Designing a minibinder against a Magnetospirillum gryphiswaldense plasmid stabilisation system protein

The binder covers a surface of this protein made of helices, loops and neighbouring strands, where charged and polar side chains mingle with aromatic rings and alanines. All structures and outcomes here are computed by modelling, and none is measured in an experiment.

The target sequence: MIVEFTELAQQDVRDVLRQTNDQFGSRQLRRYAALFDTAQALLGEDAERPGSLDRSDLLPGIRLFHLELAAGKTGAASHCLYYQVGTLSDETQGVIVLRVLHQRMEPTPHLAKALQQG

The starting binder, of 71 residues: NAEDKLSEEDEDKLFQFFQKGEDLMYKYPGDIKKVLEAVKKEFKELEKEIDDYEEVEDEVENFISNLEKLQ

The two are predicted to dock like this:
């Protein structure tokens, strides 16, 4: 299944990687970049894979993939991909990543913004 | 540089240290003095636990310096 990141989600990833590099250095930057690549591959294989969560309580059809699942170890990452299965720009079914948010952020206002722009 | 040679175990310990620092900032919002006291205590433990601490010294010192700027 194809995985697309919205413009807002792409900006989220750039911001996370920039902040990671500035705060923690290039070692953590490279580790985190690889984790996002792994997460994209895993979601493409199975959008409802074990460990991912149904978060329809936040917005209908929203799912959560905690980046630690890409690392294979609890506590090994601090960010969450919020996504849905839906119709892509080429009209095929795929995974659409709406936001990438720190695990301590309240997701509702950020998800609401993604829907207004999306 | 030896950044790619750091063991997975040491990388996990380094990341756990950074996570604790972030958690302390959320636990004591606006109390940077208390956060710094706790982070410096965790730093002493990290120094003992990481085999190749000199490989990550700049990253750790940069993090602590960024917290000190918030005082």
């Amino acid at each position: 299944m194809i995985v697309e990141f919205t413009e807002l989600a792409q900006q989220d990833v750039r911001d996370v990687l920039r902040q990671t590099n500035d705060q923690f250095g290039s070692r953590q930057l490279r580790r985190y970049a690889a984790l996002f690549d792994t997460a994209q591959a895993l979601l493409g294989e199975d959008a409802e894979r074990p460990g991912s969560l149904d978060r329809s309580d936040l917005l209908p059809g929203i799912r959560l993939f905690h980046l630690e699942l890409a690392a294979g170890k609890t506590g090994a990452a601090s960010h969450c991909l919020y996504y849905q299965v839906g119709t892509l720009s080429d009209e095929t079914q795929g995974v659409i990543v709406l936001r990438v948010l720190h695990q301590r952020m309240e997701p509702t206002p950020h998800l609401a913004k993604a829907l207004q722009q999306g | 540089n030896a950044e790619d040679k750091l063991s997975e175990e040491d990388e996990d310990k380094l990341f756990q240290f950074f996570q604790k620092g972030e958690d302390l900032m959320y636990k004591y919002p606006g109390d940077i003095k208390k956060v710094l006291e706790a982070v410096k205590k965790e730093f002493k433990e990290l120094e003992k636990e990481i085999d190749d601490y000199e490989e990550v010294e700049d990253e750790v010192e940069n993090f602590i310096s960024n917290l000190e700027k918030l005082q």

Each candidate makes substitutions in the running best, which is initially the starting binder.

1. L14Y, F15H and Q19S alter the binder's first helix, where Leu14 grazes the target's Arg27 and Gln28, Phe15 rests against Tyr32, Ala76 and Ala77, and Gln19 hydrogen-bonds to Ser78. Which way does predicted affinity move? Downward. The model finds no reliable placement, so the contacts cannot explain the drop.

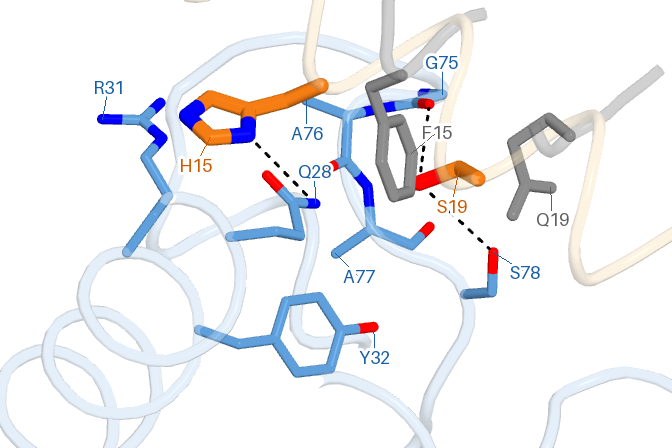
F15H and Q19S near the target's Tyr32, Ala76 and Ser78, with old side chains gray, new ones orange and target residues blue. The close-ups each come from a single predicted structure, whose polar contacts are dashed; the text follows the consensus of the predictions, so the two can differ.

2. F18I replaces a first-helix ring lying against the target's Phe24 and Gln28, and E59F replaces a third-helix glutamate paired with its Arg27. Is the predicted effect enhancing, neutral or detrimental? Detrimental, and the pose is uncertain. Losing either the ring or the charge could be responsible.

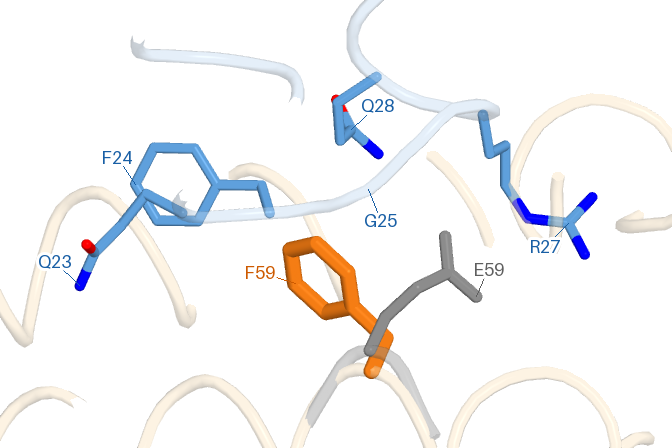
E59F near the target's Phe24 and Arg27.

3. F15M and F18I remove both of those phenylalanines, while E55L changes a third-helix residue with a backbone hydrogen bond to the target's Arg27. Would this candidate bind any differently? Yes, it is predicted to bind more weakly. With no dependable pose, a loss of aromatic packing is only a possible cause.

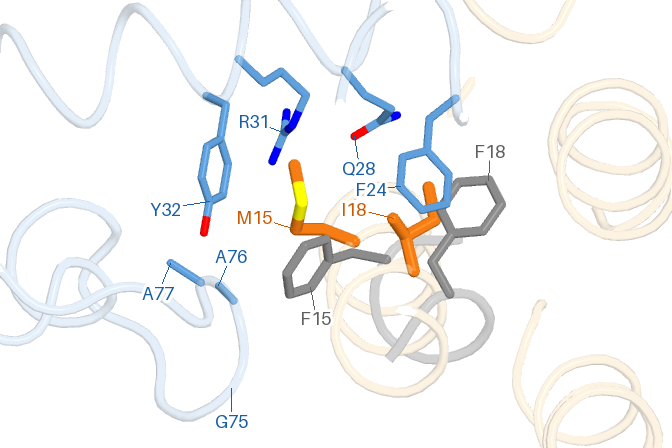
F15M and F18I near the target's Phe24, Gln28 and Tyr32.

4. Q19V and E22M replace first-helix residues that hydrogen-bond to the target's Ser78 and His102, respectively. Is binding compromised? No, predicted binding strengthens. Val19 settles against the target's Ala76 and Ala77, and Met22 reaches its Phe24, Tyr32 and His79. Nonpolar side chains probably suit these alanines and rings, though neither substitution is tested alone. Both are carried forward.

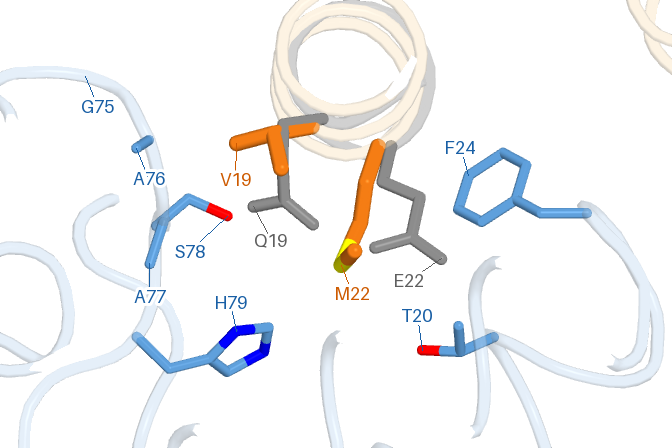
E22M and Q19V near the target's Phe24, Ala76, Ala77 and His79.

5. E3L changes a loop residue with no lasting target contact, Q16L a first-helix residue grazing the target's Lys73, and F63Y a third-helix ring against its Gln23 and Phe24. In which direction does predicted affinity shift? Sharply upward. Leu3 meets the target's Arg27, Leu16 lies against Lys73 and Ala76, and Tyr63 keeps the old ring's partners. Added nonpolar contact may explain the gain. All three join the running best.

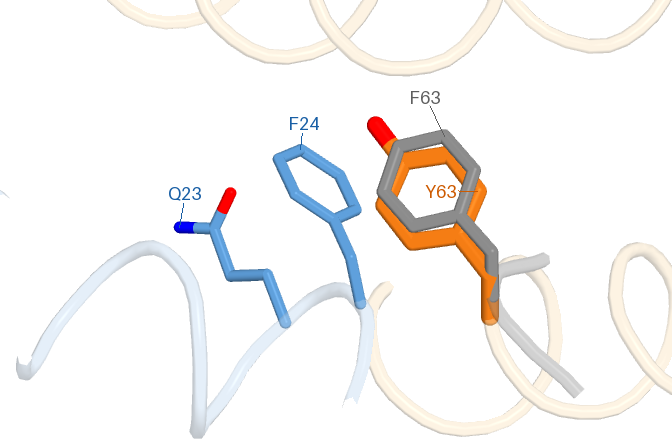
F63Y beside the target's Gln23 and Phe24.

6. E11I replaces a first-helix glutamate salt-bridged to the target's Arg27. L14F and E59A alter residues that now only brush its Gln28 and Phe24, respectively. Do these enhance, preserve or harm predicted affinity? They harm it greatly, leaving no trustworthy pose. Removing two negative charges near the target's arginine is a plausible cause.

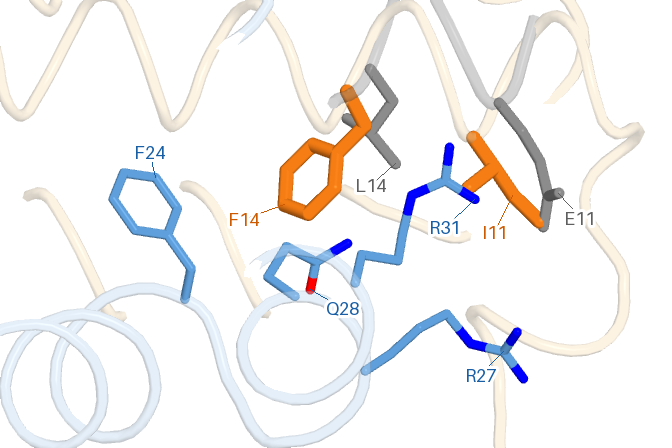
E11I and L14F near the target's Arg27, Gln28 and Arg31.

7. E11Q and D12N turn two first-helix acids, paired with the target's Arg27 and Arg31 respectively, into amides. Would binding differ from the running best? Yes, it is expected to be weaker. Both salt bridges give way to hydrogen bonds. Since the side chains barely change shape, charge probably matters at one or both positions.

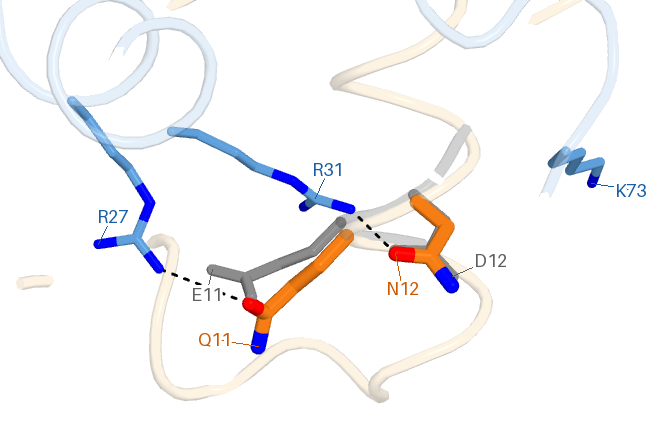
E11Q and D12N near the target's Arg27 and Arg31.

8. F15H replaces the ring now touching the target's Arg31, Tyr32, Leu35 and Ala76, and M25Q replaces a first-helix residue skimming its Gln23. Does binding suffer? No, it is predicted to strengthen greatly. His15 keeps all those partners but Leu35 and adds hydrogen bonds to the target's Gln28 and Ala76 backbone. Gln25 bonds to the target's Gln23, and the binder's Glu59 regains its salt bridge to Arg27. Satisfying polar groups probably helps, with the credit undivided. Both substitutions stay, although F15H accompanied a loss in the first candidate, among different neighbours.

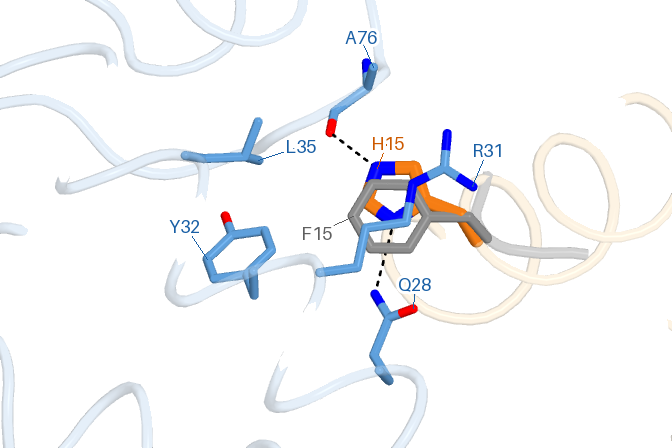
F15H among the target's Gln28, Arg31, Tyr32, Leu35 and Ala76.

9. K27E reverses a first-helix positive charge lying against the target's Arg104, and E55D shortens a residue at the fringe of its Arg27. Which way does predicted affinity go? Steeply downward. Glu27 does form a salt bridge with the target's Arg104, while Asp55 loses touch and the binder's Glu59 loses its bridge. Other bridges appear too, so the contacts do not readily explain the fall.

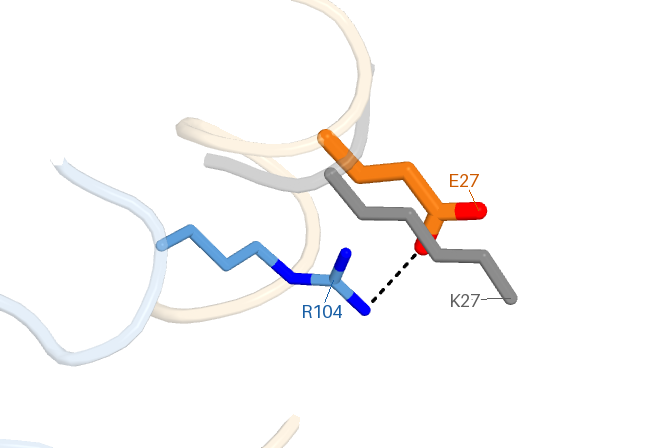
K27E beside the target's Arg104.

10. H15W enlarges the ring bonded to the target's Gln28 and Ala76, and Q25S shortens the side chain bonded to its Gln23. Is the predicted effect helpful, neutral or harmful? Very harmful. Trp15 keeps the packing and the backbone bond but loses the hydrogen bond to the target's Gln28, and Ser25 falls out of contact. Extra bulk apparently cannot replace those bonds.

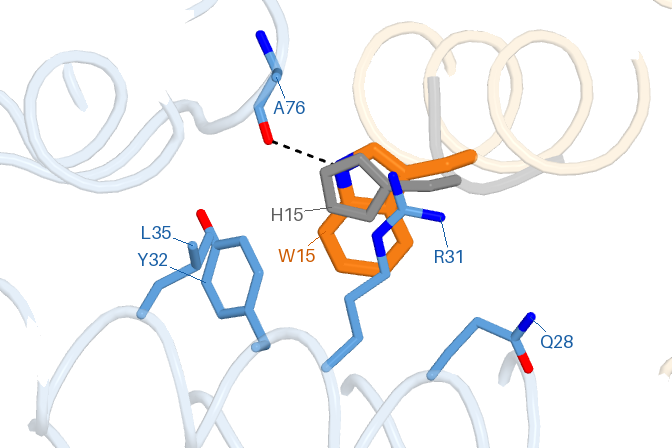
H15W among the target's Gln28, Arg31, Tyr32 and Ala76.

11. L16T and Y26L shrink first-helix residues, one resting on the target's Ala76 and the other on its His102, Arg104 and Met105. Would binding change? Yes, it is modelled as much weaker. Thr16 only brushes the target's Lys73 and Gly75, and Leu26 no longer reaches Met105. The smaller side chains probably cover too little surface.

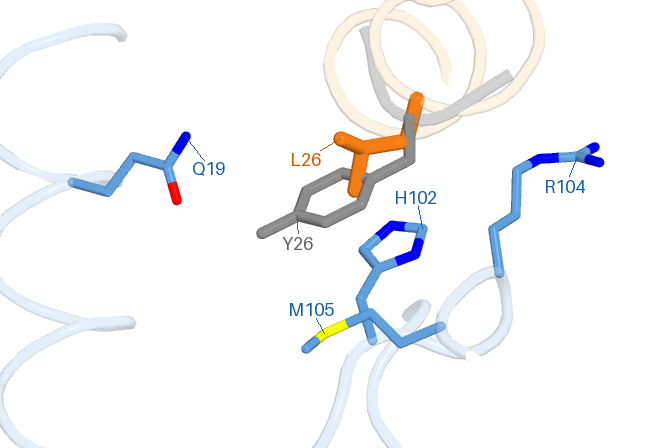
Y26L near the target's His102, Arg104 and Met105.

12. D23H replaces a first-helix aspartate that touches the target's His102, hydrogen-bonds to Gln103 and pairs with Arg104. K27I replaces the lysine beside that arginine. Is binding compromised? Yes, severely in the prediction. No credible pose emerges, though losing the aspartate's network is a reasonable suspect.

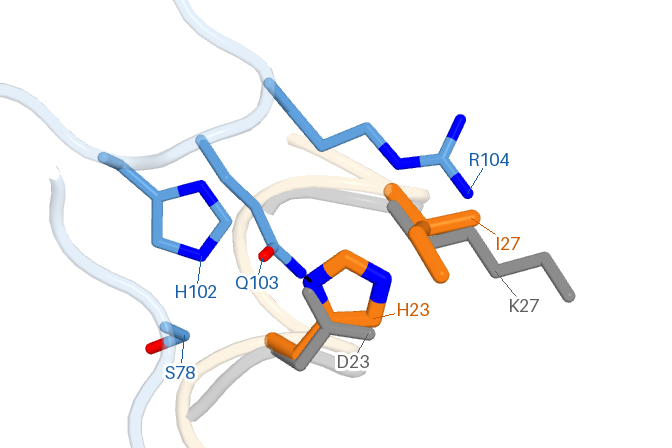
D23H and K27I near the target's His102, Gln103 and Arg104.

13. L6S, in a loop, and L14H, in the first helix, replace leucines that lightly touch the target's Arg27. Where does predicted affinity head? Far downward. Ser6 makes no lasting contact, while His14 gains a hydrogen bond to the target's Gln28. The contacts do not explain the loss, but the leucines may support the binder's own fold.

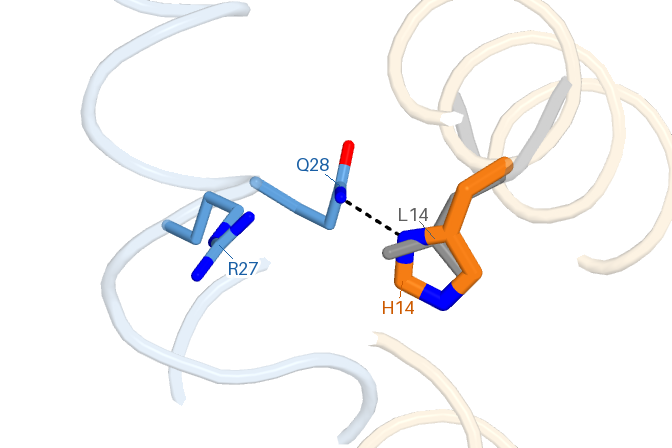
L14H near the target's Arg27 and Gln28.

14. F18Y adds a hydroxyl to the ring against the target's Phe24 and Gln28, and E59H replaces the glutamate bridged to its Arg27. Is this enhancing, neutral or detrimental? Detrimental, the model predicts. Tyr18 keeps the same partners but His59 loses contact, making the missing salt bridge a likely contributor.

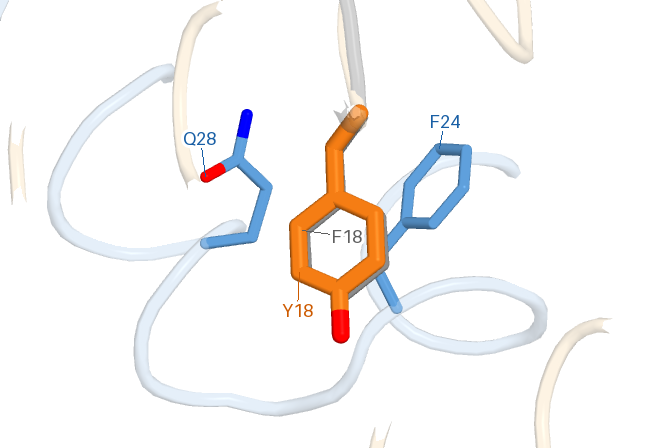
F18Y beside the target's Phe24 and Gln28.

15. H15E replaces the histidine held among the target's Gln28, Arg31, Tyr32 and Ala76, and E59Q neutralises the glutamate paired with its Arg27. Would this bind differently from the running best? Yes, far more weakly by prediction. Glu15 pairs with the target's Arg31 but gives up the other partners, and the binder's Asp12 loses its own bridge to that arginine. Gln59 merely skims the target's Phe24. The new charge pair seems poor compensation.

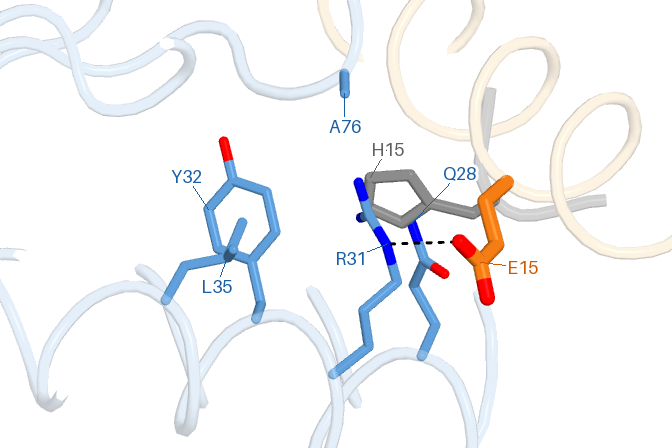
H15E among the target's Gln28, Arg31, Tyr32 and Ala76.

16. E55K and L70Q alter third-helix residues, one grazing the target's Arg27 and the other making no lasting contact. Is binding impaired? No, predicted binding is essentially intact. Lys55 still only grazes the arginine and Gln70 stays clear, so both positions seem peripheral. The running best is unchanged.

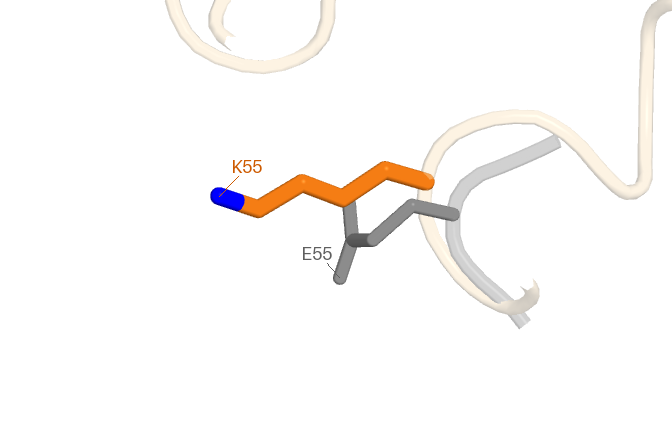
E55K, with no target residue close enough to be drawn.

17. E11L and D12Y replace the acids paired with the target's Arg27 and Arg31 with a leucine and a tyrosine. Which way does predicted affinity shift? Strongly downward, and the binder cannot be placed reliably. As with the amides, lost negative charge is a likely reason.

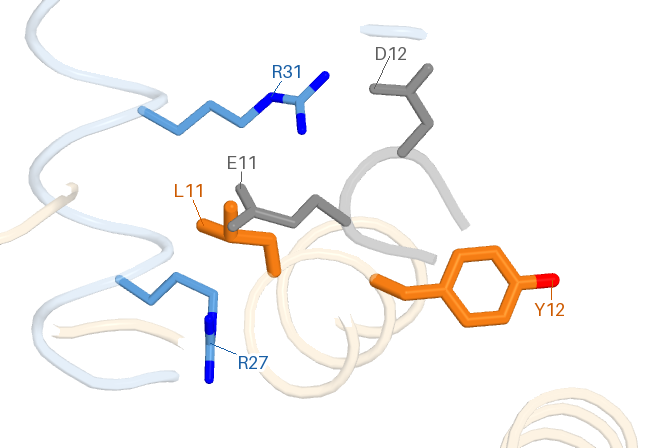
E11L and D12Y near the target's Arg27 and Arg31.

The best design overall is candidate 8, which carries E3L, F15H, Q16L, Q19V, E22M, M25Q and F63Y. Its interface is modelled with confidence, and it is predicted to bind far better than the starting binder.

Its sequence: NALDKLSEEDEDKLHLFFVKGMDLQYKYPGDIKKVLEAVKKEFKELEKEIDDYEEVEDEVENYISNLEKLQ

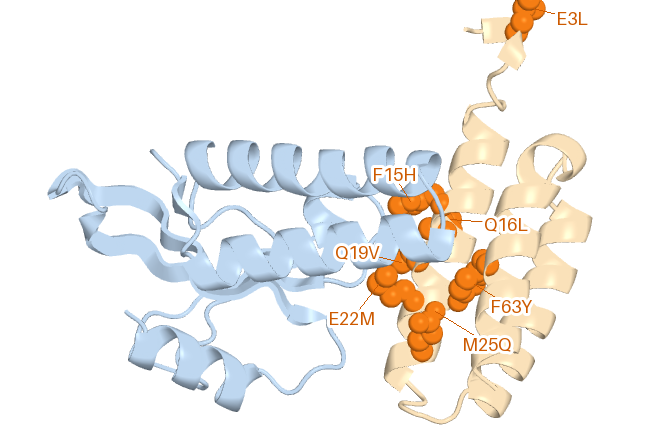
The final complex, with the target pale blue, the binder pale orange and side chains that differ from the start as orange spheres.

The predictions favor an interface carried mainly by the binder's first helix, although grouped substitutions leave each position's share uncertain. They favor acids at binder positions 11 and 59 facing the target's Arg27, at 12 facing Arg31, and at 23 facing Arg104. At binder position 15 they favor histidine, which both packs and hydrogen-bonds among the target's Gln28, Tyr32 and Ala76, and at 25 a glutamine that reaches the target's Gln23.

Nonpolar contact completes the predicted fit. The binder's Leu16 and Val19 cover the target's alanine-bearing loop, its Phe18, Met22 and Tyr63 gather around the target's Phe24, and its Tyr26 spans the target's His102, Arg104 and Met105.

The predictions argue against removing those acids, shrinking the packing residues, or making the binder's Leu6 and Leu14 polar. They also caution against trusting a new salt bridge alone, since candidates with glutamate at binder position 15 or 27 form one and still fare much worse.